User: My target is a peptidase S24/S26A/S26B/S26C domain-containing protein from Eubacteriales. How does this 63-residue minibinder sit on it?

Target: MNNKEIQLEDVIQIIKEKLNSGGTVTFTPHGTSMYPMLRNGEDVVVLKKPEGRLKYLDVALYRRSNGDFVLHRVVGFDKDGKYIFCGDNQFHKERGITDENIIGVVTAFYRKGKHYTDNSLSYRFYKSAWEYIKAPMRMLYSVHRMNKSIKIIKKR

Starting binder: SKEAEMAKELFEKRVEELKDEKEKELARKRFQRDIELFEKYFGEPPNAEQLLIFMFAVLYGKV

Predicted starting complex, target first:
Amino acid sequence: MNNKEIQLEDVIQIIKEKLNSGGTVTFTPHGTSMYPMLRNGEDVVVLKKPEGRLKYLDVALYRRSNGDFVLHRVVGFDKDGKYIFCGDNQFHKERGITDENIIGVVTAFYRKGKHYTDNSLSYRFYKSAWEYIKAPMRMLYSVHRMNKSIKIIKKR
Amino acid sequence: SKEAEMAKELFEKRVEELKDEKEKELARKRFQRDIELFEKYFGEPPNAEQLLIFMFAVLYGKV
Repeated sequence: MNNKEIQLEDVIQIIKEKLNSGGTVTFTPHGTSMYPMLRNGEDVVVLKKPEGRLKYLDVALYRRSNGDFVLHRVVGFDKDGKYIFCGDNQFHKERGITDENIIGVVTAFYRKGKHYTDNSLSYRFYKSAWEYIKAPMRMLYSVHRMNKSIKIIKKR
Repeated sequence: SKEAEMAKELFEKRVEELKDEKEKELARKRFQRDIELFEKYFGEPPNAEQLLIFMFAVLYGKV
């Protein structure tokens, strides 16, 4: 009886088993956090199981401790080796993500009729150029947040 | 296939459990769009497993 009722965790297990067997998982992200790489509900991503540690600028599907599923870019690493993620359309960095949180890594995507991989020159250029702009902006964002916190404390 | 139709029926069952009619309509549009994009890029209809993945992505986040 319960075996016929497909639950959220059953689909997650299907995804994990498919990836663990060397297969791929494809879906269309709905949301804007990875714009301009991915448009809301318009583009298709292809996931594979990571081969070891994720690399700088990889895009991965991971599960937060609160159960949320997130598709964002690796923008750094903590001193403990934990991942730092940020969406291409966001500035706030998410820290504390480990290999156990990672479900899959994007190895290809389809956008506006074209197929992209890490071997695609346009995508390689996009990653470098976008991060060149975004990394300084994230640094300024972090400094501004820290300065606001200090001002609040000193104001007392 | 029969399994694919069962997956579509499951999706509709889960959609009807949503409380807001606008949310139901959005979920149906997203699911149908996901099918169309898959067929566009892969040249074949999604199988049952793929439809379950779409259902998950639409209803429960970015899978």

Reply: Binder helix 3 lays L52, I53, F56, A57 and Y60 against a hydrophobic surface that includes target L8, V11, V25 and F27. Helix 2 meets target T28, H30, E42 and Y110, while helix 1 reaches target I6. All structures and outcomes here come from comparing computed models, not from measurements.

User: Call the best design so far the baseline. The first trial is R14K, replacing an arginine that hydrogen-bonds to the backbone of target I6. Which version binds more strongly?

Reply: Neither; they are predicted to be equivalent. The lysine makes a salt bridge with target E5, apparently trading one polar contact for another. The baseline stays.

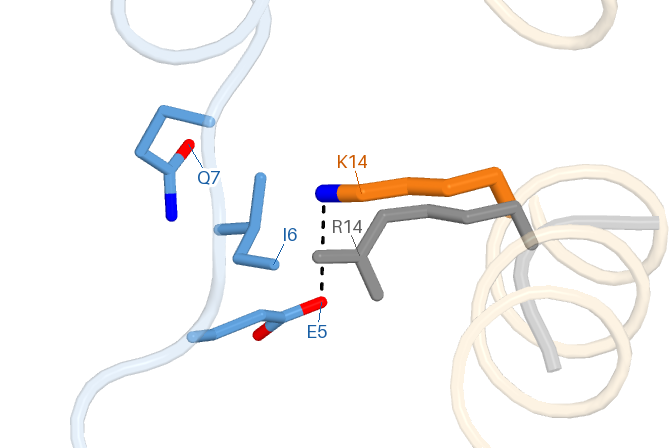
R14K beside target E5, I6 and Q7, with the old side chain gray, the new one orange and target residues blue. The close-ups each come from a single predicted structure, whose polar contacts are dashed; the text counts only contacts that most of the models share.

User: Binder I53 rests on target V25, while V63 has no steady partner. Is I53L/V63G worth synthesizing for tighter binding?

Reply: No, predicted binding is far worse. Binder L53 touches target I15, V25 and F27, and G63 forms backbone hydrogen bonds with target T32 and S33. These contacts don't explain the loss, and neither substitution can be blamed alone.

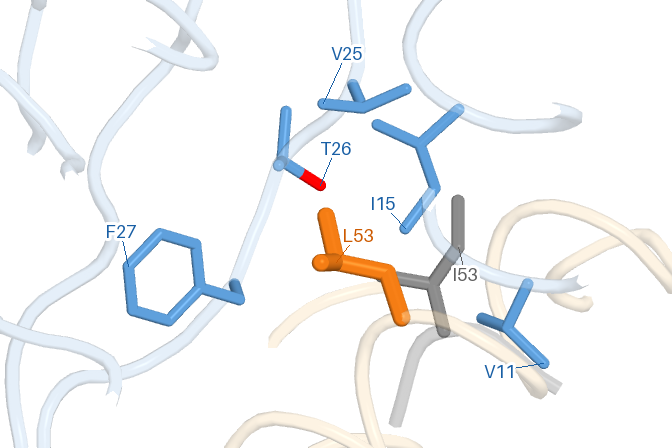
I53L among target V11, I15, V25 and F27.

User: R14K/V63I changes the arginine bonded to target I6 and that unattached valine. Is binding preserved, improved or reduced?

Reply: Preserved, in the prediction. Binder K14 only grazes the target, while I63 meets target F27 and L71 and bonds to the backbone of target G31, with no evident net benefit.

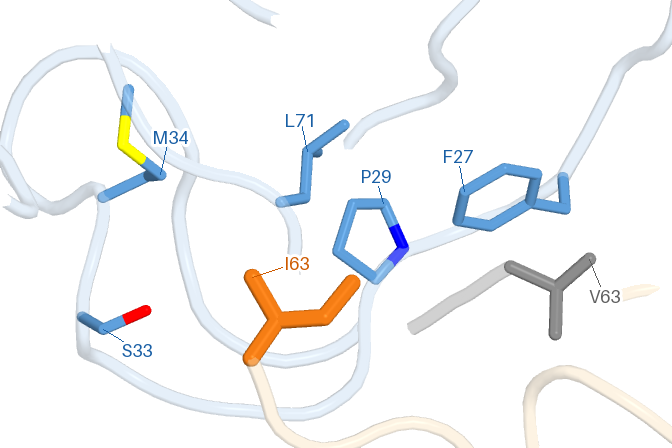
V63I near target F27, P29 and L71, with the old binder overlaid on the new pose.

User: Binder R30 lies against target H30. Does R30K enhance binding?

Reply: No, modelled binding is essentially unaltered. Lysine keeps that contact, plausibly because it is also long and positively charged.

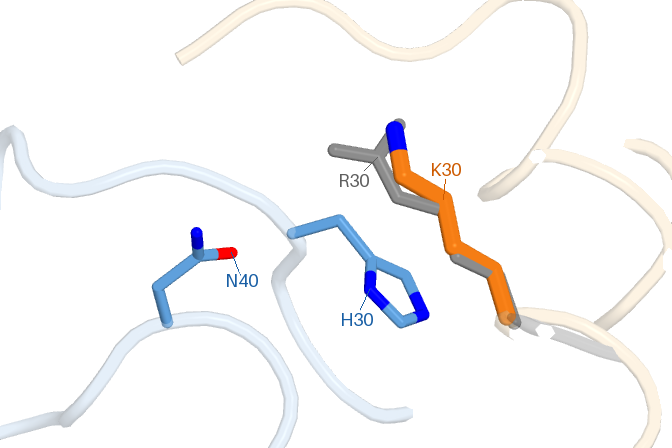
R30K beside target H30 and N40.

User: Binder M6, in helix 1, has no stable target contact. How does M6K rank against the baseline?

Reply: They come out about level. The lysine also has no lasting partner, so the position probably lies outside the interface.

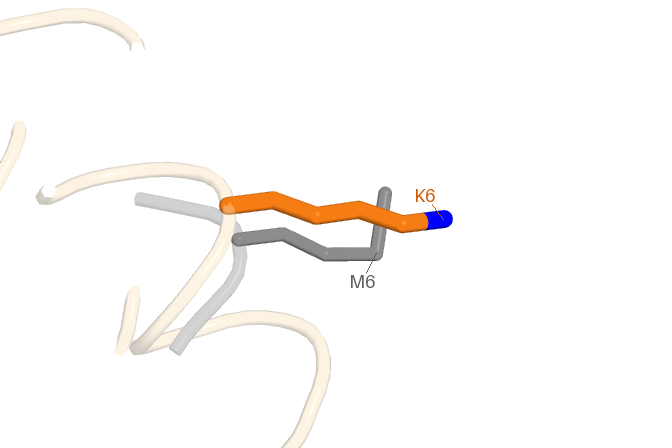
M6K, with no target residue close enough to draw.

User: Binder R14 bonds to target I6, and L37 sits on target T28 and E42. Is R14D/L37K worth making?

Reply: No, it is expected to bind far more weakly. Binder D14 has no steady contact, K37 shifts to target E42 and V44, and binder Y41 loses its hydrogen bond to the target G113 backbone. Aspartate near target E5 may be repelled, or lysine may be costly to bury; the pair cannot separate these possibilities.

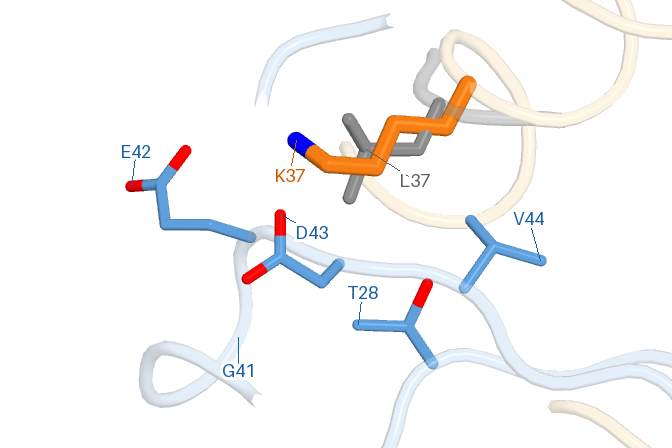
L37K near target T28, E42 and V44.

User: R14K/D34N alters the same arginine and an aspartate hydrogen-bonded to target H30. What happens to binding?

Reply: It is predicted to improve, and this becomes the baseline. Binder K14 pairs with target E5, while N34 nestles against target T28 and hydrogen-bonds to its backbone. Binder R30 gains a hydrogen bond to target H30, and helix 3 adds contacts with target F27 and L61.

Since R14K alone changes little, D34N is the likely source, at least alongside K14. Asparagine's amide can donate a hydrogen bond, which may suit the target backbone better than a charged carboxylate.

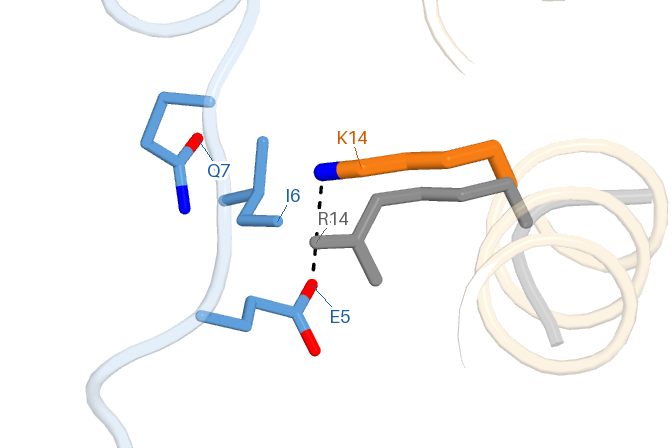
R14K near target E5, I6 and Q7.

User: With binder R30 now hydrogen-bonded to target H30, does R30K strengthen binding?

Reply: No, computed binding hardly moves. Lysine still touches the histidine, but its hydrogen bonds from binder position 30 and the A57 and V58 backbones disappear. Binder R33 gains one to the target G41 backbone, perhaps compensating.

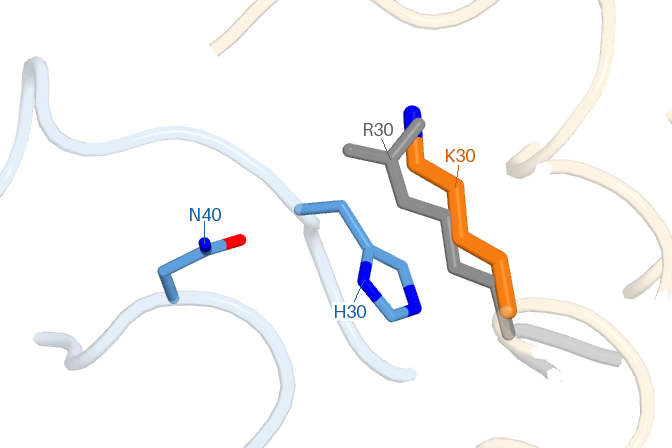
R30K with target H30 and N40.

User: Binder F42 contacts target T26 and Y110, and V63 now touches target P29, M34 and L71. Which binds more strongly, F42Q/V63Y or the baseline?

Reply: Neither has a clear predicted edge. Binder Q42 merely brushes target Y110, while Y63 spreads over target F27, P29, H30 and L71. Aromatic packing gained at one site may offset that lost at the other.

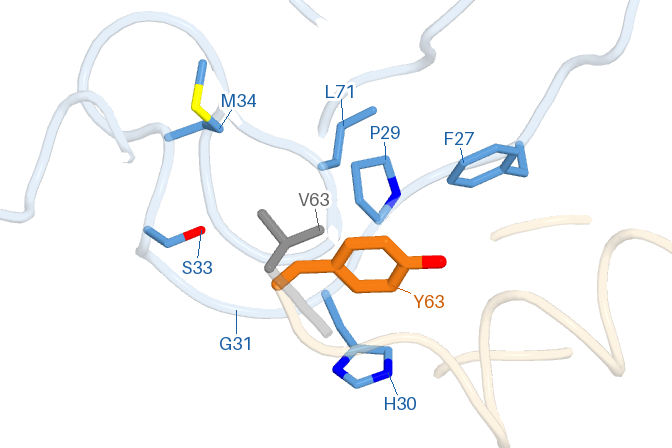
V63Y among target F27, P29, H30 and L71.

User: Binder K62 touches target D68 and pairs with the target F69 backbone. Is K62Y/V63P, which also replaces the valine beside target M34, worth synthesizing?

Reply: Probably not; predicted binding looks unchanged. Binder Y62 keeps the backbone pairing and reaches target P29, V70 and L71, but P63 scarcely meets the target. The effects may cancel.

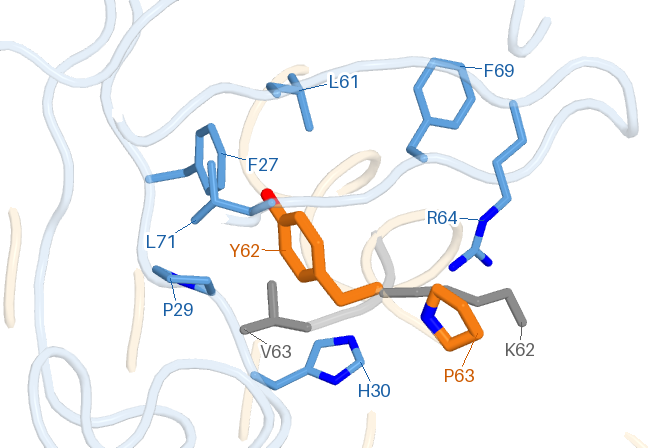
K62Y/V63P near target P29, F69 and L71.

User: Binder L10 touches target I6, and L52 touches target V11. Does L10V/L52F preserve, improve or reduce binding?

Reply: It preserves modelled binding. Binder V10 still reaches target I6, and F52 covers target I6, V11 and I14. This patch seems to accept hydrophobic side chains of different sizes.

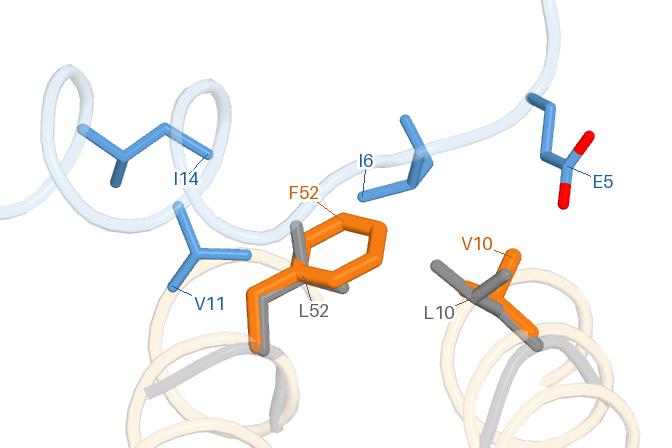
L10V/L52F beside target E5, I6, V11 and I14.

User: Binder G61, in the loop after helix 3, only skims target H30 and F69. Does G61V enhance binding?

Reply: Yes, predicted binding is stronger, and G61V joins the baseline. The valine packs against target L61, and binder K62 adds a backbone hydrogen bond with target L71. Valine probably fills hydrophobic space and restrains a flexible loop. Elsewhere, binder L52 leaves target V11, and target E5 loses both its salt bridge with binder K14 and an unfavorable closeness to binder E17.

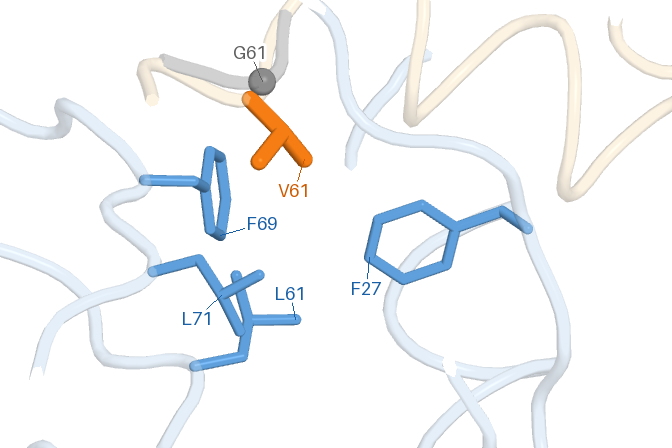
G61V among target F27, L61, F69 and L71.

User: Binder K62 now lies on target D68 and bonds to the backbone of target F69 and L71. How does K62W rank against this baseline?

Reply: They look equivalent in the models. Tryptophan retains all those contacts, suggesting that the backbone matters more here than the side chain.

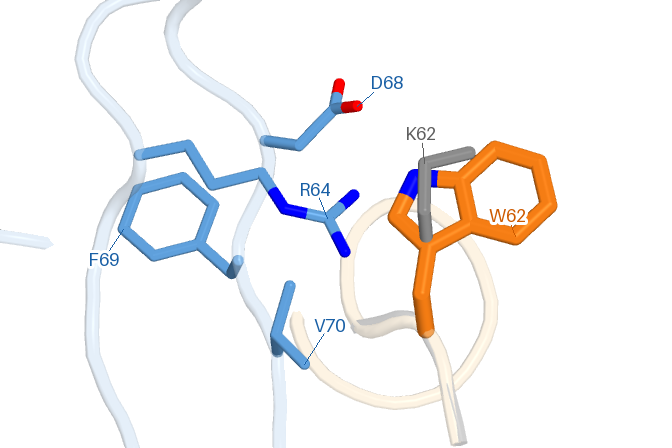
K62W beside target R64, D68, F69 and V70.

User: Would K62Q, replacing that same lysine on target D68, be worth making?

Reply: Probably not, as expected affinity is similar. Glutamine keeps the backbone pairing and adds hydrogen bonds to target R64 and D68, which may simply replace bonds to water.

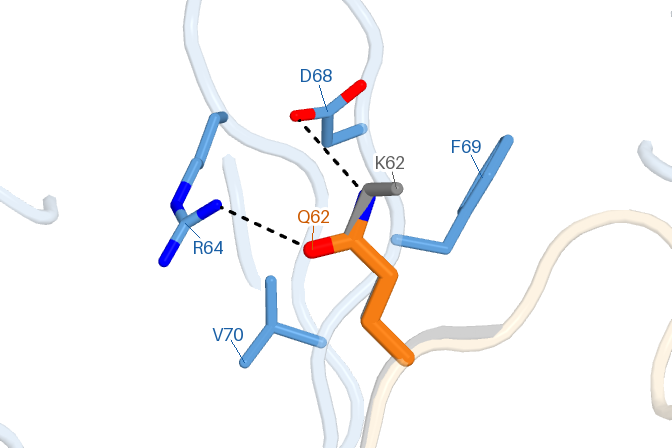
K62Q beside target R64, D68, F69 and V70.

User: Binder F38 rests on target T26, and Y60 on target L8. How does binding fare with F38Y/Y60I?

Reply: It is predicted to hold steady. Binder Y38 stays on target T26, and I60 touches target L8 and F69. Both replacements probably supply enough nonpolar surface to do the same jobs.

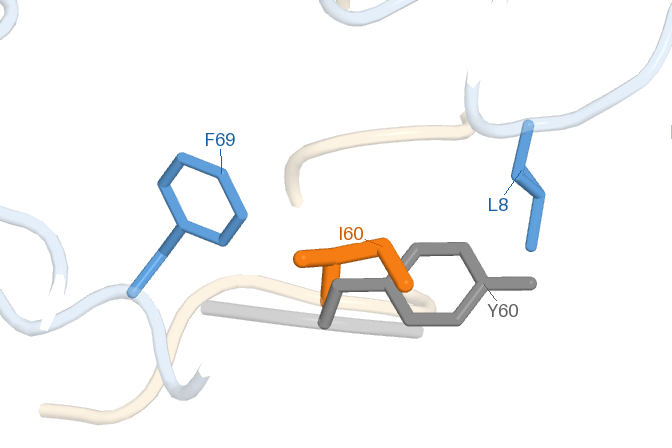
Y60I with target L8 and F69.

User: Binder K13 forms a salt bridge with target E5, while E49 forms one with target K18 and touches target I14. Does K13H/E49K tighten binding?

Reply: No, computed binding is about the same. Binder H13 hydrogen-bonds to target E5, and K49 keeps only the contact with target I14. Both salt bridges vanish, suggesting that they contribute little.

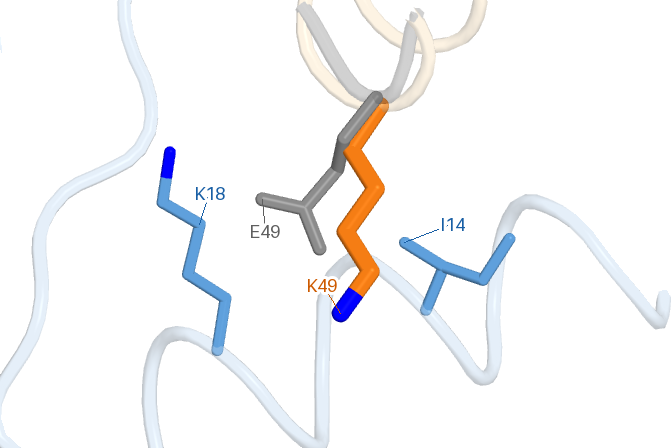
E49K near target I14 and K18.

User: R30A shortens the arginine lying against target H30. Which is stronger, variant or baseline?

Reply: Neither, by prediction. Even alanine touches the histidine, so a long, charged side chain seems unnecessary. Binder K14 also regains its salt bridge with target E5.

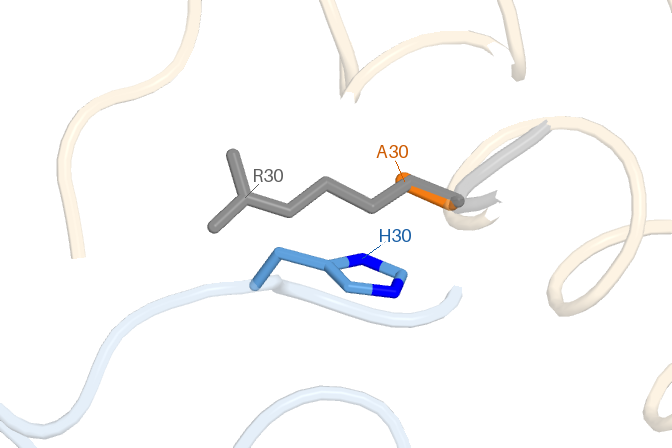
R30A beside target H30.

User: R30F/L37M replaces that arginine and the leucine on target T28 and E42. Is it worth synthesizing?

Reply: Probably not; modelled affinity is little changed. Binder F30 extends from target H30 to N40 and G41, and M37 keeps leucine's partners. Methionine seems a reasonable nonpolar stand-in, and the ring's wider reach brings no evident gain in this pair.

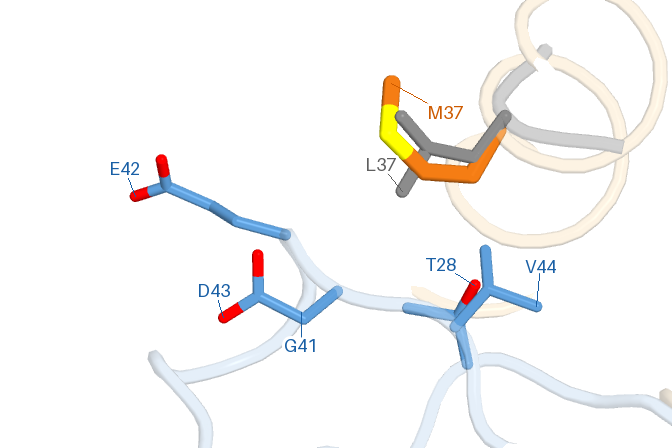
L37M near target T28, E42 and V44.

User: Which design is best overall?

Reply: The one carrying R14K/D34N/G61V, predicted to bind far better than the start, with a confidently modelled interface.

Final binder: SKEAEMAKELFEKKVEELKDEKEKELARKRFQRNIELFEKYFGEPPNAEQLLIFMFAVLYVKV

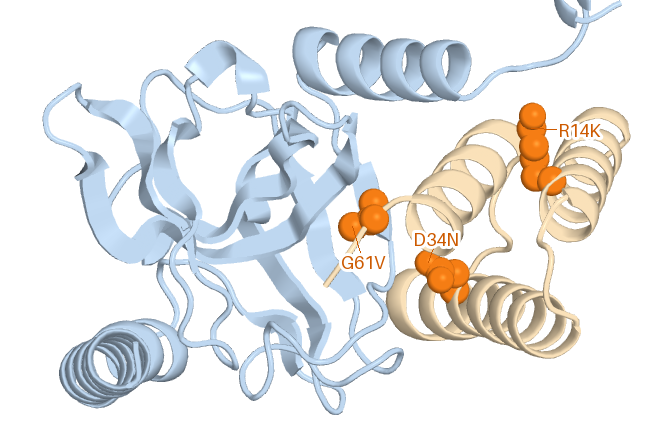
The final complex, with the target pale blue, the binder pale orange and side chains that differ from the start as orange spheres.

User: What does this target want from a binder?

Reply: The predictions favor a hydrophobic face on helix 3, with binder I53, F54, F56, A57 and Y60 covering the surface around target L8, V25, F27 and F69. On helix 2, they favor a neutral amide at 34 for the target T28 backbone, supported by a nonpolar residue at 37 and by Y41 against target Y110. In the binder's tail, they favor valine over glycine at 61, with the backbone at 62 paired to target F69 and L71.

Binder positions 30 and 62 accept varied side chains, and extra contacts alone need not help. The combinations to avoid are I53L/V63G and R14D/L37K, though the responsible substitution in each remains unknown.